Edits to a minibinder against a polymerase beta nucleotidyltransferase domain

An arginine stands out in this site on the polymerase beta nucleotidyltransferase domain-containing protein: it reaches from a target helix to hydrogen-bond with the backbone of a 68-residue minibinder. Every structure and binding effect described here is computed, not measured.

Target sequence: MGTILDLLKDYLEGRKDVAFAFLFGSAARGKLRKEGDLDIAVYFWPEKDIEWEAFDRRYKGESSIALDLEGLLKKEVDLVVLNRARAVLADEIVRKGKPIIIKDRGIFMNFLCIVSDEAEYVRNWFETYYRERRIASNR

Starting binder: MSRRELLRQIVADSEQIMRAAGPIENPAREILLGAEELDPEWEEILVRANRIRRLAGRNKRIAERLLQ

Computed backbone of the complex, before any changes:
């Protein structure tokens, strides 16, 4: 029997609709408990350009991926669709997660650059906001 | 300096920044394309250089529109 990662690689490599995928959360850090959920993120092939924050977009494979993996692994799977994930979450997944497959590194690197840029903007806004609030309360 | 002179300086500075960022971004992209496994340090270099180039490009385009 291969590792969980090997099973994930075999399954996702066989799909035609996923361009890259990551394992994230506790499993990616080597801390998966026997009864813990698996956190899986997938990026579906865009039709023309990078698709990101396409909040209304649904992909045909979303349900089948989650169900197939739960059956294969006998674990609950939380699936994140990177094509519409928020910047900070998407950036954290691709930077701190473990790659399962990357079928096109060019598309992945373009996504990485875009979400990292947006996540840094969001983080800087929150840091400034909380600093101003903390200073005002510590007067 | 006049408004037009300042805008021309922004275009020139932006072009210089893009020329500086490209030689960092392009090799980082090539290393990551050829690597057996992704390297977080090269990913960070790629991301930073790309951001610098894109921001300079945006500033250049804004200044060019204002010159027209």
């Amino acid at each position: 029997m291969g590792t969980i990662l090997d099973l994930l690689k075999d399954y996702l490599e066989g799909r035609k609709d996923v361009a890259f995928a990551f394992l994230f959360g506790s499993a990616a850090r080597g801390k998966l408990r026997k009864e813990g959920d698996l956190d899986i993120a997938v990026y579906f092939w865009p039709e023309k350009d990078i698709e990101w924050e396409a909040f209304d977009r649904r992909y045909k494979g979303e349900s089948s991926i989650a169900l197939d993996l739960e059956g294969l692994l006998k674990k609950e799977v939380d699936l994140v669709v990177l094509n519409r994930a928020r910047a900070v979450l998407a950036d954290e997944i691709v930077r701190k997660g473990k790659p399962i497959i990357i079928k096109d590194r060019g598309i992945f690197m373009n996504f990485l650059c875009i979400v990292s840029d947006e996540a840094e903007y969001v983080r800087n806004w929150f840091e400034t906001y909380y600093r101003e609030r903390r200073i005002a309360s510590n007067r | 300096m006049s408004r037009r002179e300042l805008l021309r300086q922004i275009v020139a500075d932006s072009e210089q920044i893009m020329r500086a960022a490209g030689p960092i971004e392009n090799p980082a992209r090539e290393i990551l394309l050829g690597a057996e496994e992704l390297d977080p340090e090269w990913e960070e270099i790629l991301v930073r250089a790309n951001r610098i180039r894109r921001l300079a490009g945006r500033n250049k385009r804004i200044a060019e529109r204002l010159l027209q």

That arginine is Arg105. Past it, the target presents a nonpolar stretch (Phe108, Met109, Leu112, Cys113) and then acidic Asp117 and Glu120. The binder covers these with two helices and the loop between them. Each variant is made from the current lead, initially the starting binder, and compared with it.

The first variant combines Arg29Tyr, Glu36Ile and Leu38Asp. Binder Arg29 hydrogen-bonds to target Asn110, the Glu36 backbone to target Arg105, and Leu38 rests against target Ile102, Arg105 and Phe108. The variant ranks far lower. No reliable complex emerges, and a charge in Leu38's largely nonpolar seat is one plausible cause.

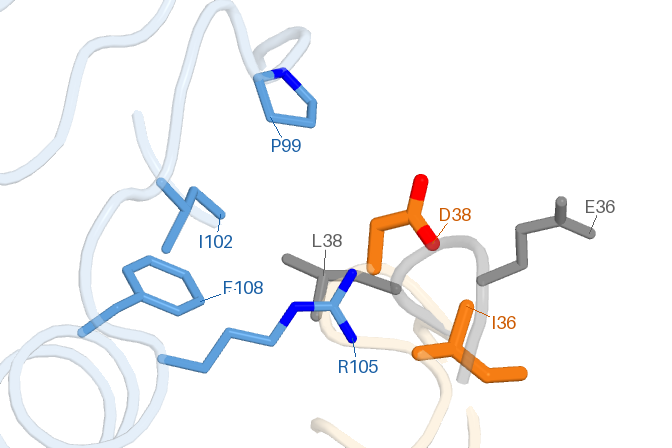
Leu38Asp and Glu36Ile overlaid on the earlier pose, with old side chains gray, new ones orange, and target residues including Ile102, Arg105 and Phe108 blue. Only one of the repeated predictions is pictured each time, with dashes for its possible hydrogen bonds; the text follows the consensus of the predictions, so the two can differ.

Next come Glu36Leu, Asn50Asp and Arg51Pro. Besides Glu36's backbone bond, these involve Asn50's contact with target Cys113 and Arg51's bonds to target Ser116, Asp117 and Glu120. The set is predicted to be very harmful, with no dependable placement. Proline probably disturbs the second helix, while the shift toward negative charge would suit the acidic patch poorly.

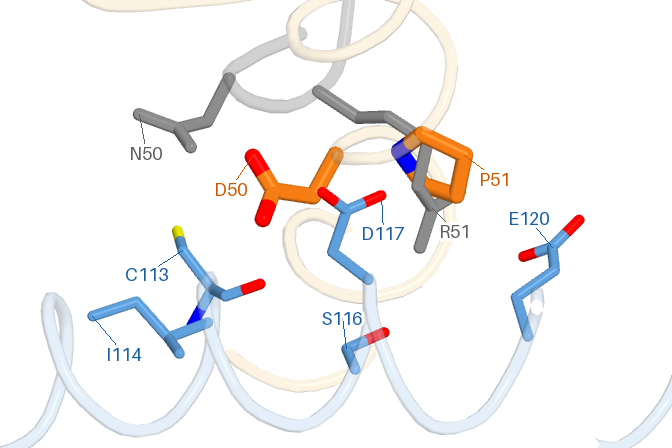
Arg51Pro and Asn50Asp overlaid on the earlier pose, near target Cys113, Ser116, Asp117 and Glu120.

Asn50Tyr alone replaces the small amide lying against target Cys113. It ranks higher and becomes the current lead. Tyr50 touches both Cys113 and Asp117, and binder Arg51 gains a hydrogen bond to the Asp117 backbone. The ring likely covers surface that asparagine cannot reach.

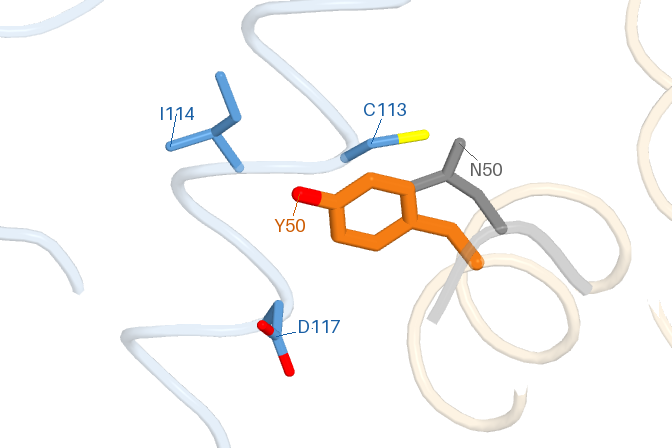
Asn50Tyr beside target Cys113, Ile114 and Asp117.

Leu33Pro, Ala35Gly and Arg54Met follow. Leu33 leans on target Arg105 and Met109, Ala35 bonds to Arg105 through its backbone, and Arg54 forms a salt bridge with target Asp117. Together they are predicted to be severely damaging. The pose becomes uncertain, perhaps because proline and glycine unsettle the backbone facing Arg105 while methionine forfeits a charge pair.

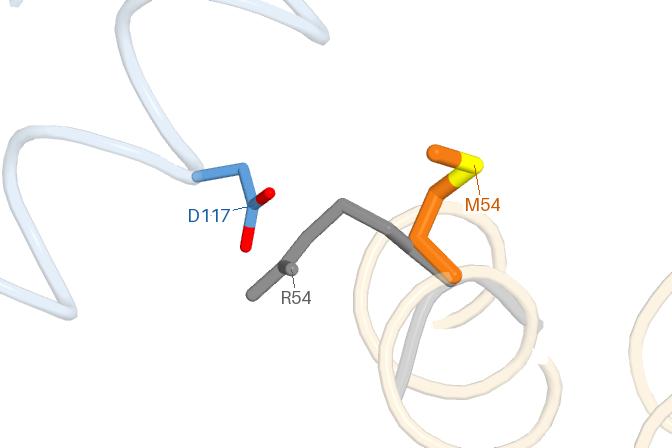
Arg54Met overlaid on the earlier pose, next to target Asp117.

Another variant joins Leu33Arg, Tyr50Asn and Leu66Ala. Leu33 meets target Arg105 and Met109, Tyr50 covers target Cys113 and Asp117, and Leu66 has no consistent partner. It ranks much lower and cannot be placed reliably. Losing the ring and putting a positive charge near Arg105 may both contribute.

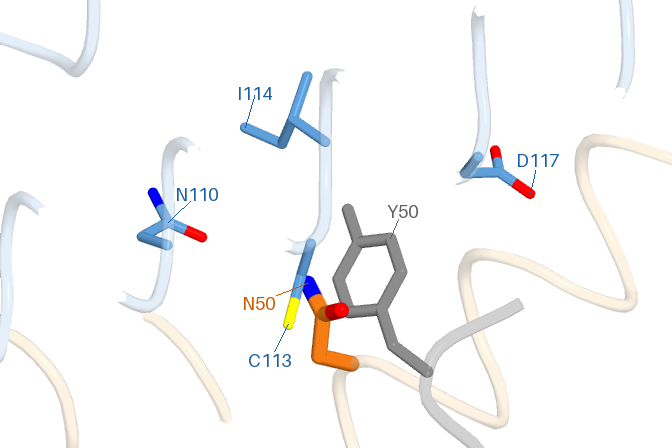
Tyr50Asn with target Asn110, Cys113, Ile114 and Asp117.

Arg29Val changes only the first-helix residue that lies against target Met109 and hydrogen-bonds to Asn110. This edit is predicted to be strongly deleterious, leaving no credible pose. Valine is presumably too short to span that distance, and its side chain cannot hydrogen-bond.

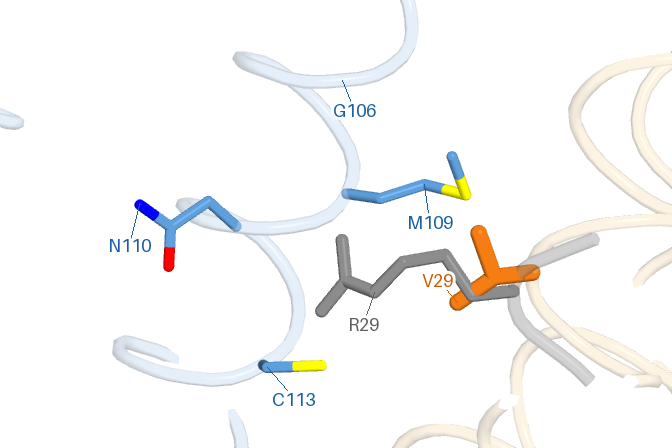
Arg29Val facing target Gly106, Met109, Asn110 and Cys113.

Arg29Tyr returns alongside Glu43Lys and Leu46Val. On the target, Arg29 reaches Met109 and Asn110, Glu43 touches Leu112, and Leu46 sits on Met109 and Cys113. The result ranks far lower, with an unresolved binding mode. Arginine's loss is a reasonable suspect, though a shorter residue at 46 could also loosen the packing.

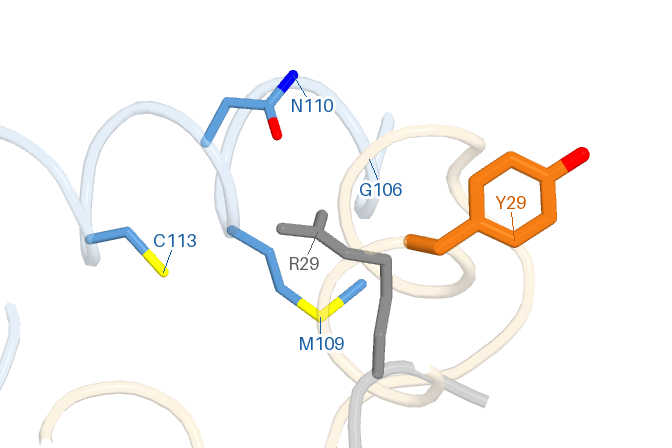
Arg29Tyr overlaid on the earlier pose, near target Met109 and Asn110.

Glu43Lys, Glu44Asp and Tyr50Asn all fall on the second helix, where Glu43 touches target Leu112, Glu44 pairs with target Arg95, and Tyr50 covers Cys113 and Asp117. This variant ranks lower. Lys43 hydrogen-bonds to the target backbone at Val94 and Arg95, and Asp44 keeps the salt bridge, but Asn50 no longer reaches Asp117. Binder Leu33, Arg51 and Arg54 also lose contacts. Giving up the tyrosine likely outweighs the new bonds.

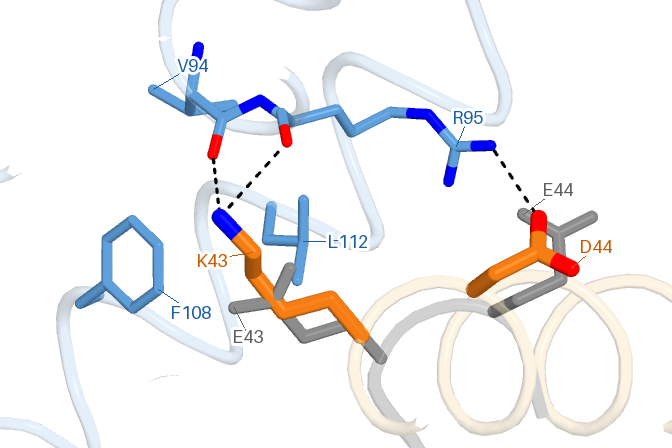
Glu43Lys and Glu44Asp with target Val94, Arg95, Phe108 and Leu112.

Arg29Met, Leu38Met and Val47Pro alter the partner of target Asn110, the loop leucine by target Phe108, and a valine resting on target Leu112 and Ser116. The combination is predicted to be highly damaging and yields no trustworthy complex. A mid-helix proline or the lost arginine could explain this, so Met38 cannot be judged separately.

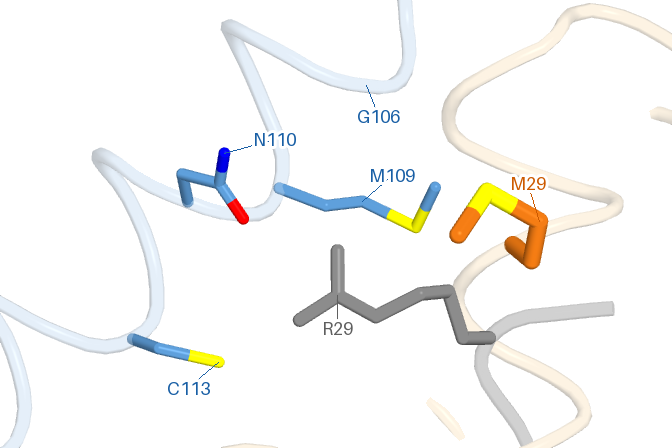
Arg29Met overlaid on the earlier pose, beside target Met109 and Asn110.

Leu32Asp, Ala35Asp and Leu38Asp surround target Arg105. Leu32 and Ala35 bond to it through their backbones, Leu32 also touches target Met109, and Leu38 sits by Ile102 and Phe108. The variant ranks far lower, without a settled pose. Acids might seem natural partners for arginine, but this region appears to need nonpolar side chains along with its backbone bonds.

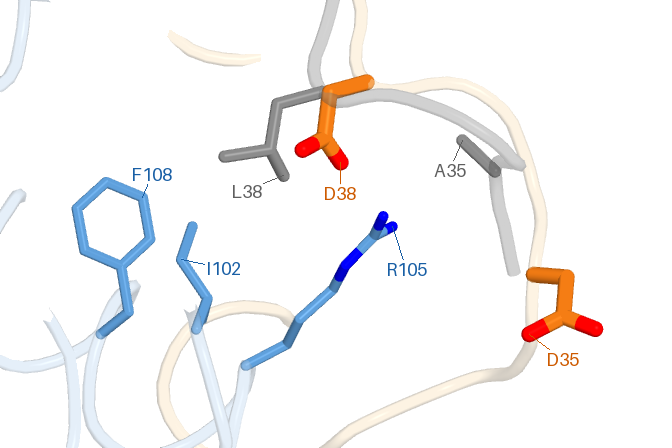
Leu38Asp and Ala35Asp overlaid on the earlier pose, with target Ile102, Arg105 and Phe108.

Leu38Glu isolates the leucine that nestles among target Ile102, Arg105 and Phe108. It is predicted to be very harmful. Glu38 contacts target Pro99 instead, binder Ala35 and Glu36 lose their backbone bonds to Arg105, and Arg29 comes off Met109. This suggests that the leucine anchors the loop, holding its backbone where Arg105 can reach it.

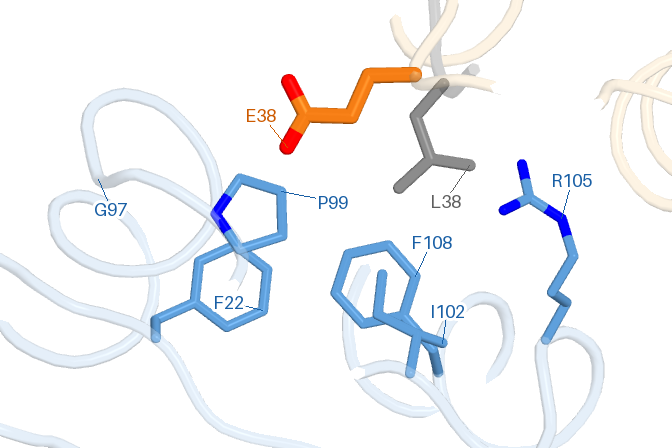
Leu38Glu among target Pro99, Ile102, Arg105 and Phe108.

Leu38Glu then appears with Glu44Gln and Val47Glu, affecting that same seat, the salt bridge to target Arg95, and the contact with target Leu112 and Ser116. This set ranks much lower, and its placement is unreliable. Glu38 may be enough to account for that, so little follows about the other edits.

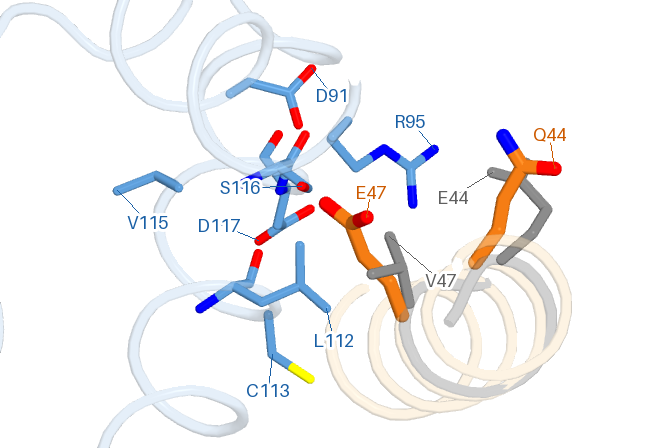
Val47Glu and Glu44Gln overlaid on the earlier pose, near target Arg95, Leu112 and Ser116.

Of the residues changed by Pro23Ala, Leu33Gln and Arg58Gly, only Leu33 steadily touches the target, at Arg105 and Met109. The trio is predicted to be beneficial, and all three edits enter the current lead. Gln33 only grazes target Arg105, Gly106 and Met109, so contacts do not explain the gain. Removing a proline from the first helix might help, but no variant tests it alone.

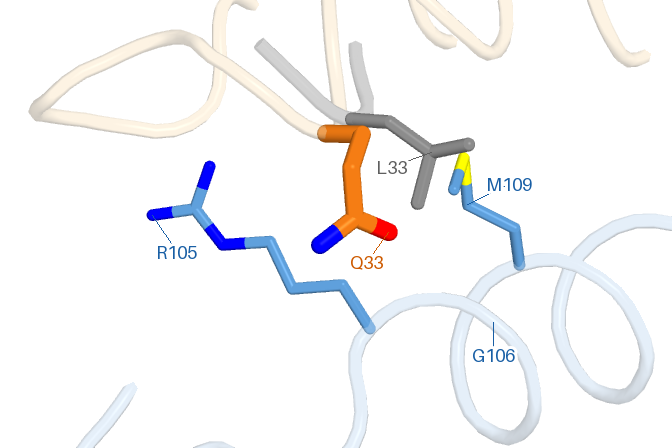
Leu33Gln beside target Arg105, Gly106 and Met109.

Glu37Gln, Val47Trp and Tyr50Phe come next. Glu37 brushes target Arg105, Val47 meets target Leu112 and Ser116, and Tyr50 lies over Cys113 and Asp117. The variant ranks far lower, with no convincing complex. Tryptophan may be too bulky for valine's space, although the missing tyrosine hydroxyl could matter too.

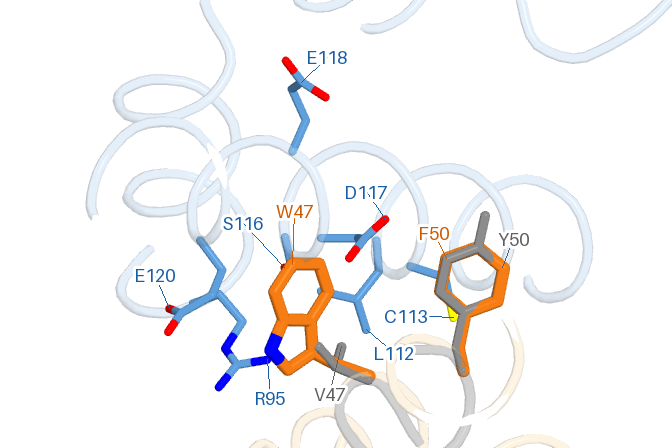
Val47Trp and Tyr50Phe overlaid on the earlier pose, with target Leu112, Cys113, Ser116 and Asp117.

Ala35Gly, Glu44Lys and Arg51Val change the binder's partners for, respectively, Arg105, Arg95, and the acidic pair Asp117 and Glu120. They are predicted to be strongly deleterious, and the pose is left in doubt. Charge offers a likely reason: lysine would face an arginine, and valine cannot pair with an acid.

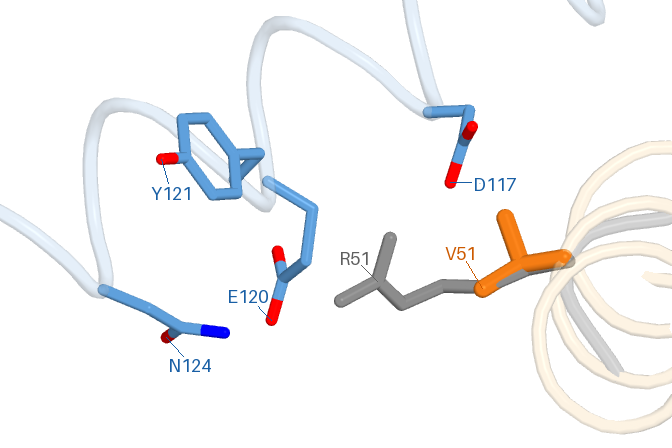
Arg51Val overlaid on the earlier pose, near target Asp117, Glu120 and Tyr121.

Ala20Glu, Pro27Thr and Glu43Met involve two first-helix residues with no lasting target contact and the glutamate on target Leu112. This variant ranks higher and becomes the current lead. Met43 touches target Phe108 as well as Leu112. A flexible nonpolar chain plausibly suits that patch better than a carboxylate, though the other edits may share the credit.

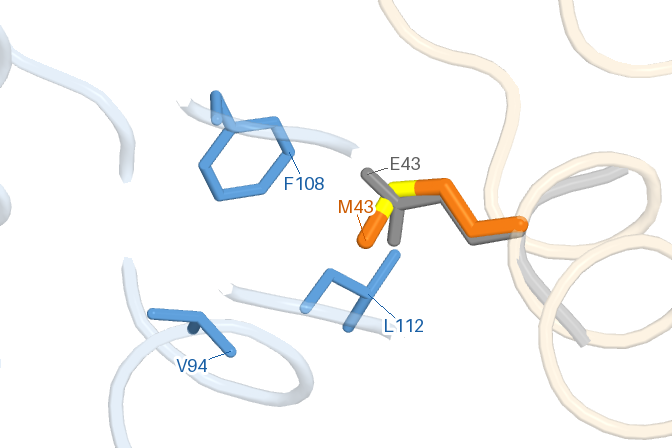
Glu43Met with target Val94, Phe108 and Leu112.

Ala35Ser adds a hydroxyl to a loop residue whose backbone bonds to target Arg105. It is predicted to be about neutral, and the current lead keeps alanine. Ser35 makes the same bond, probably because it requires nothing from the side chain.

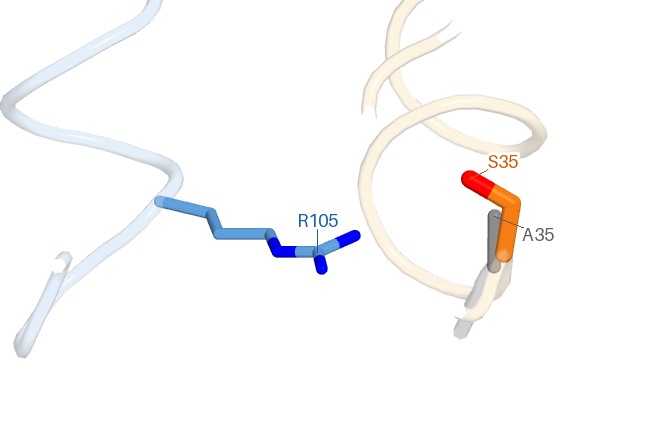
Ala35Ser next to target Arg105.

The best design overall carries Ala20Glu, Pro23Ala, Pro27Thr, Leu33Gln, Glu43Met, Asn50Tyr and Arg58Gly. It ranks far higher than the start, and its interface is predicted with confidence.

Final binder: MSRRELLRQIVADSEQIMREAGAIENTAREILQGAEELDPEWMEILVRAYRIRRLAGGNKRIAERLLQ

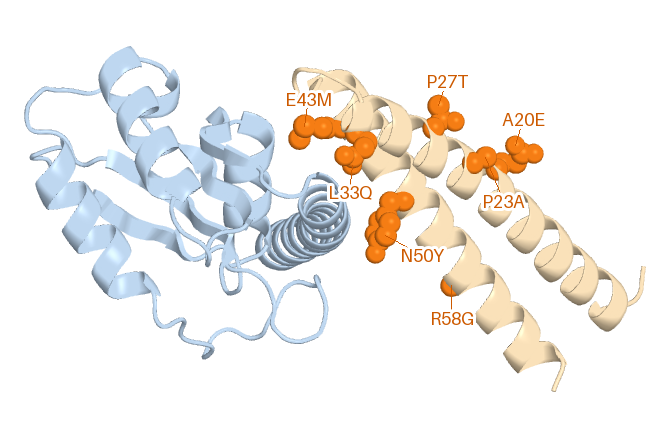
The whole final complex, with the target pale blue, the binder pale orange, and side chains that differ from the start as orange spheres.

For this target, the predictions favor a leucine at binder position 38 to seat the loop beside target Arg105, an arginine at 29 to reach target Met109 and Asn110, and a tyrosine at 50 across target Cys113 and Asp117. Single edits support each of these, and alanine or serine serves at 35. With less direct evidence, they favor moderately sized nonpolar residues at 32, 43, 46 and 47, an acid at 44 opposite target Arg95, and arginines at 51 and 54 by the acidic patch.

The predictions argue most clearly against an acid at 38 or a short nonpolar residue at 29. Combined edits also caution against new prolines in the contacting helices, a bulky residue at 47, and charges that match those they face on the target.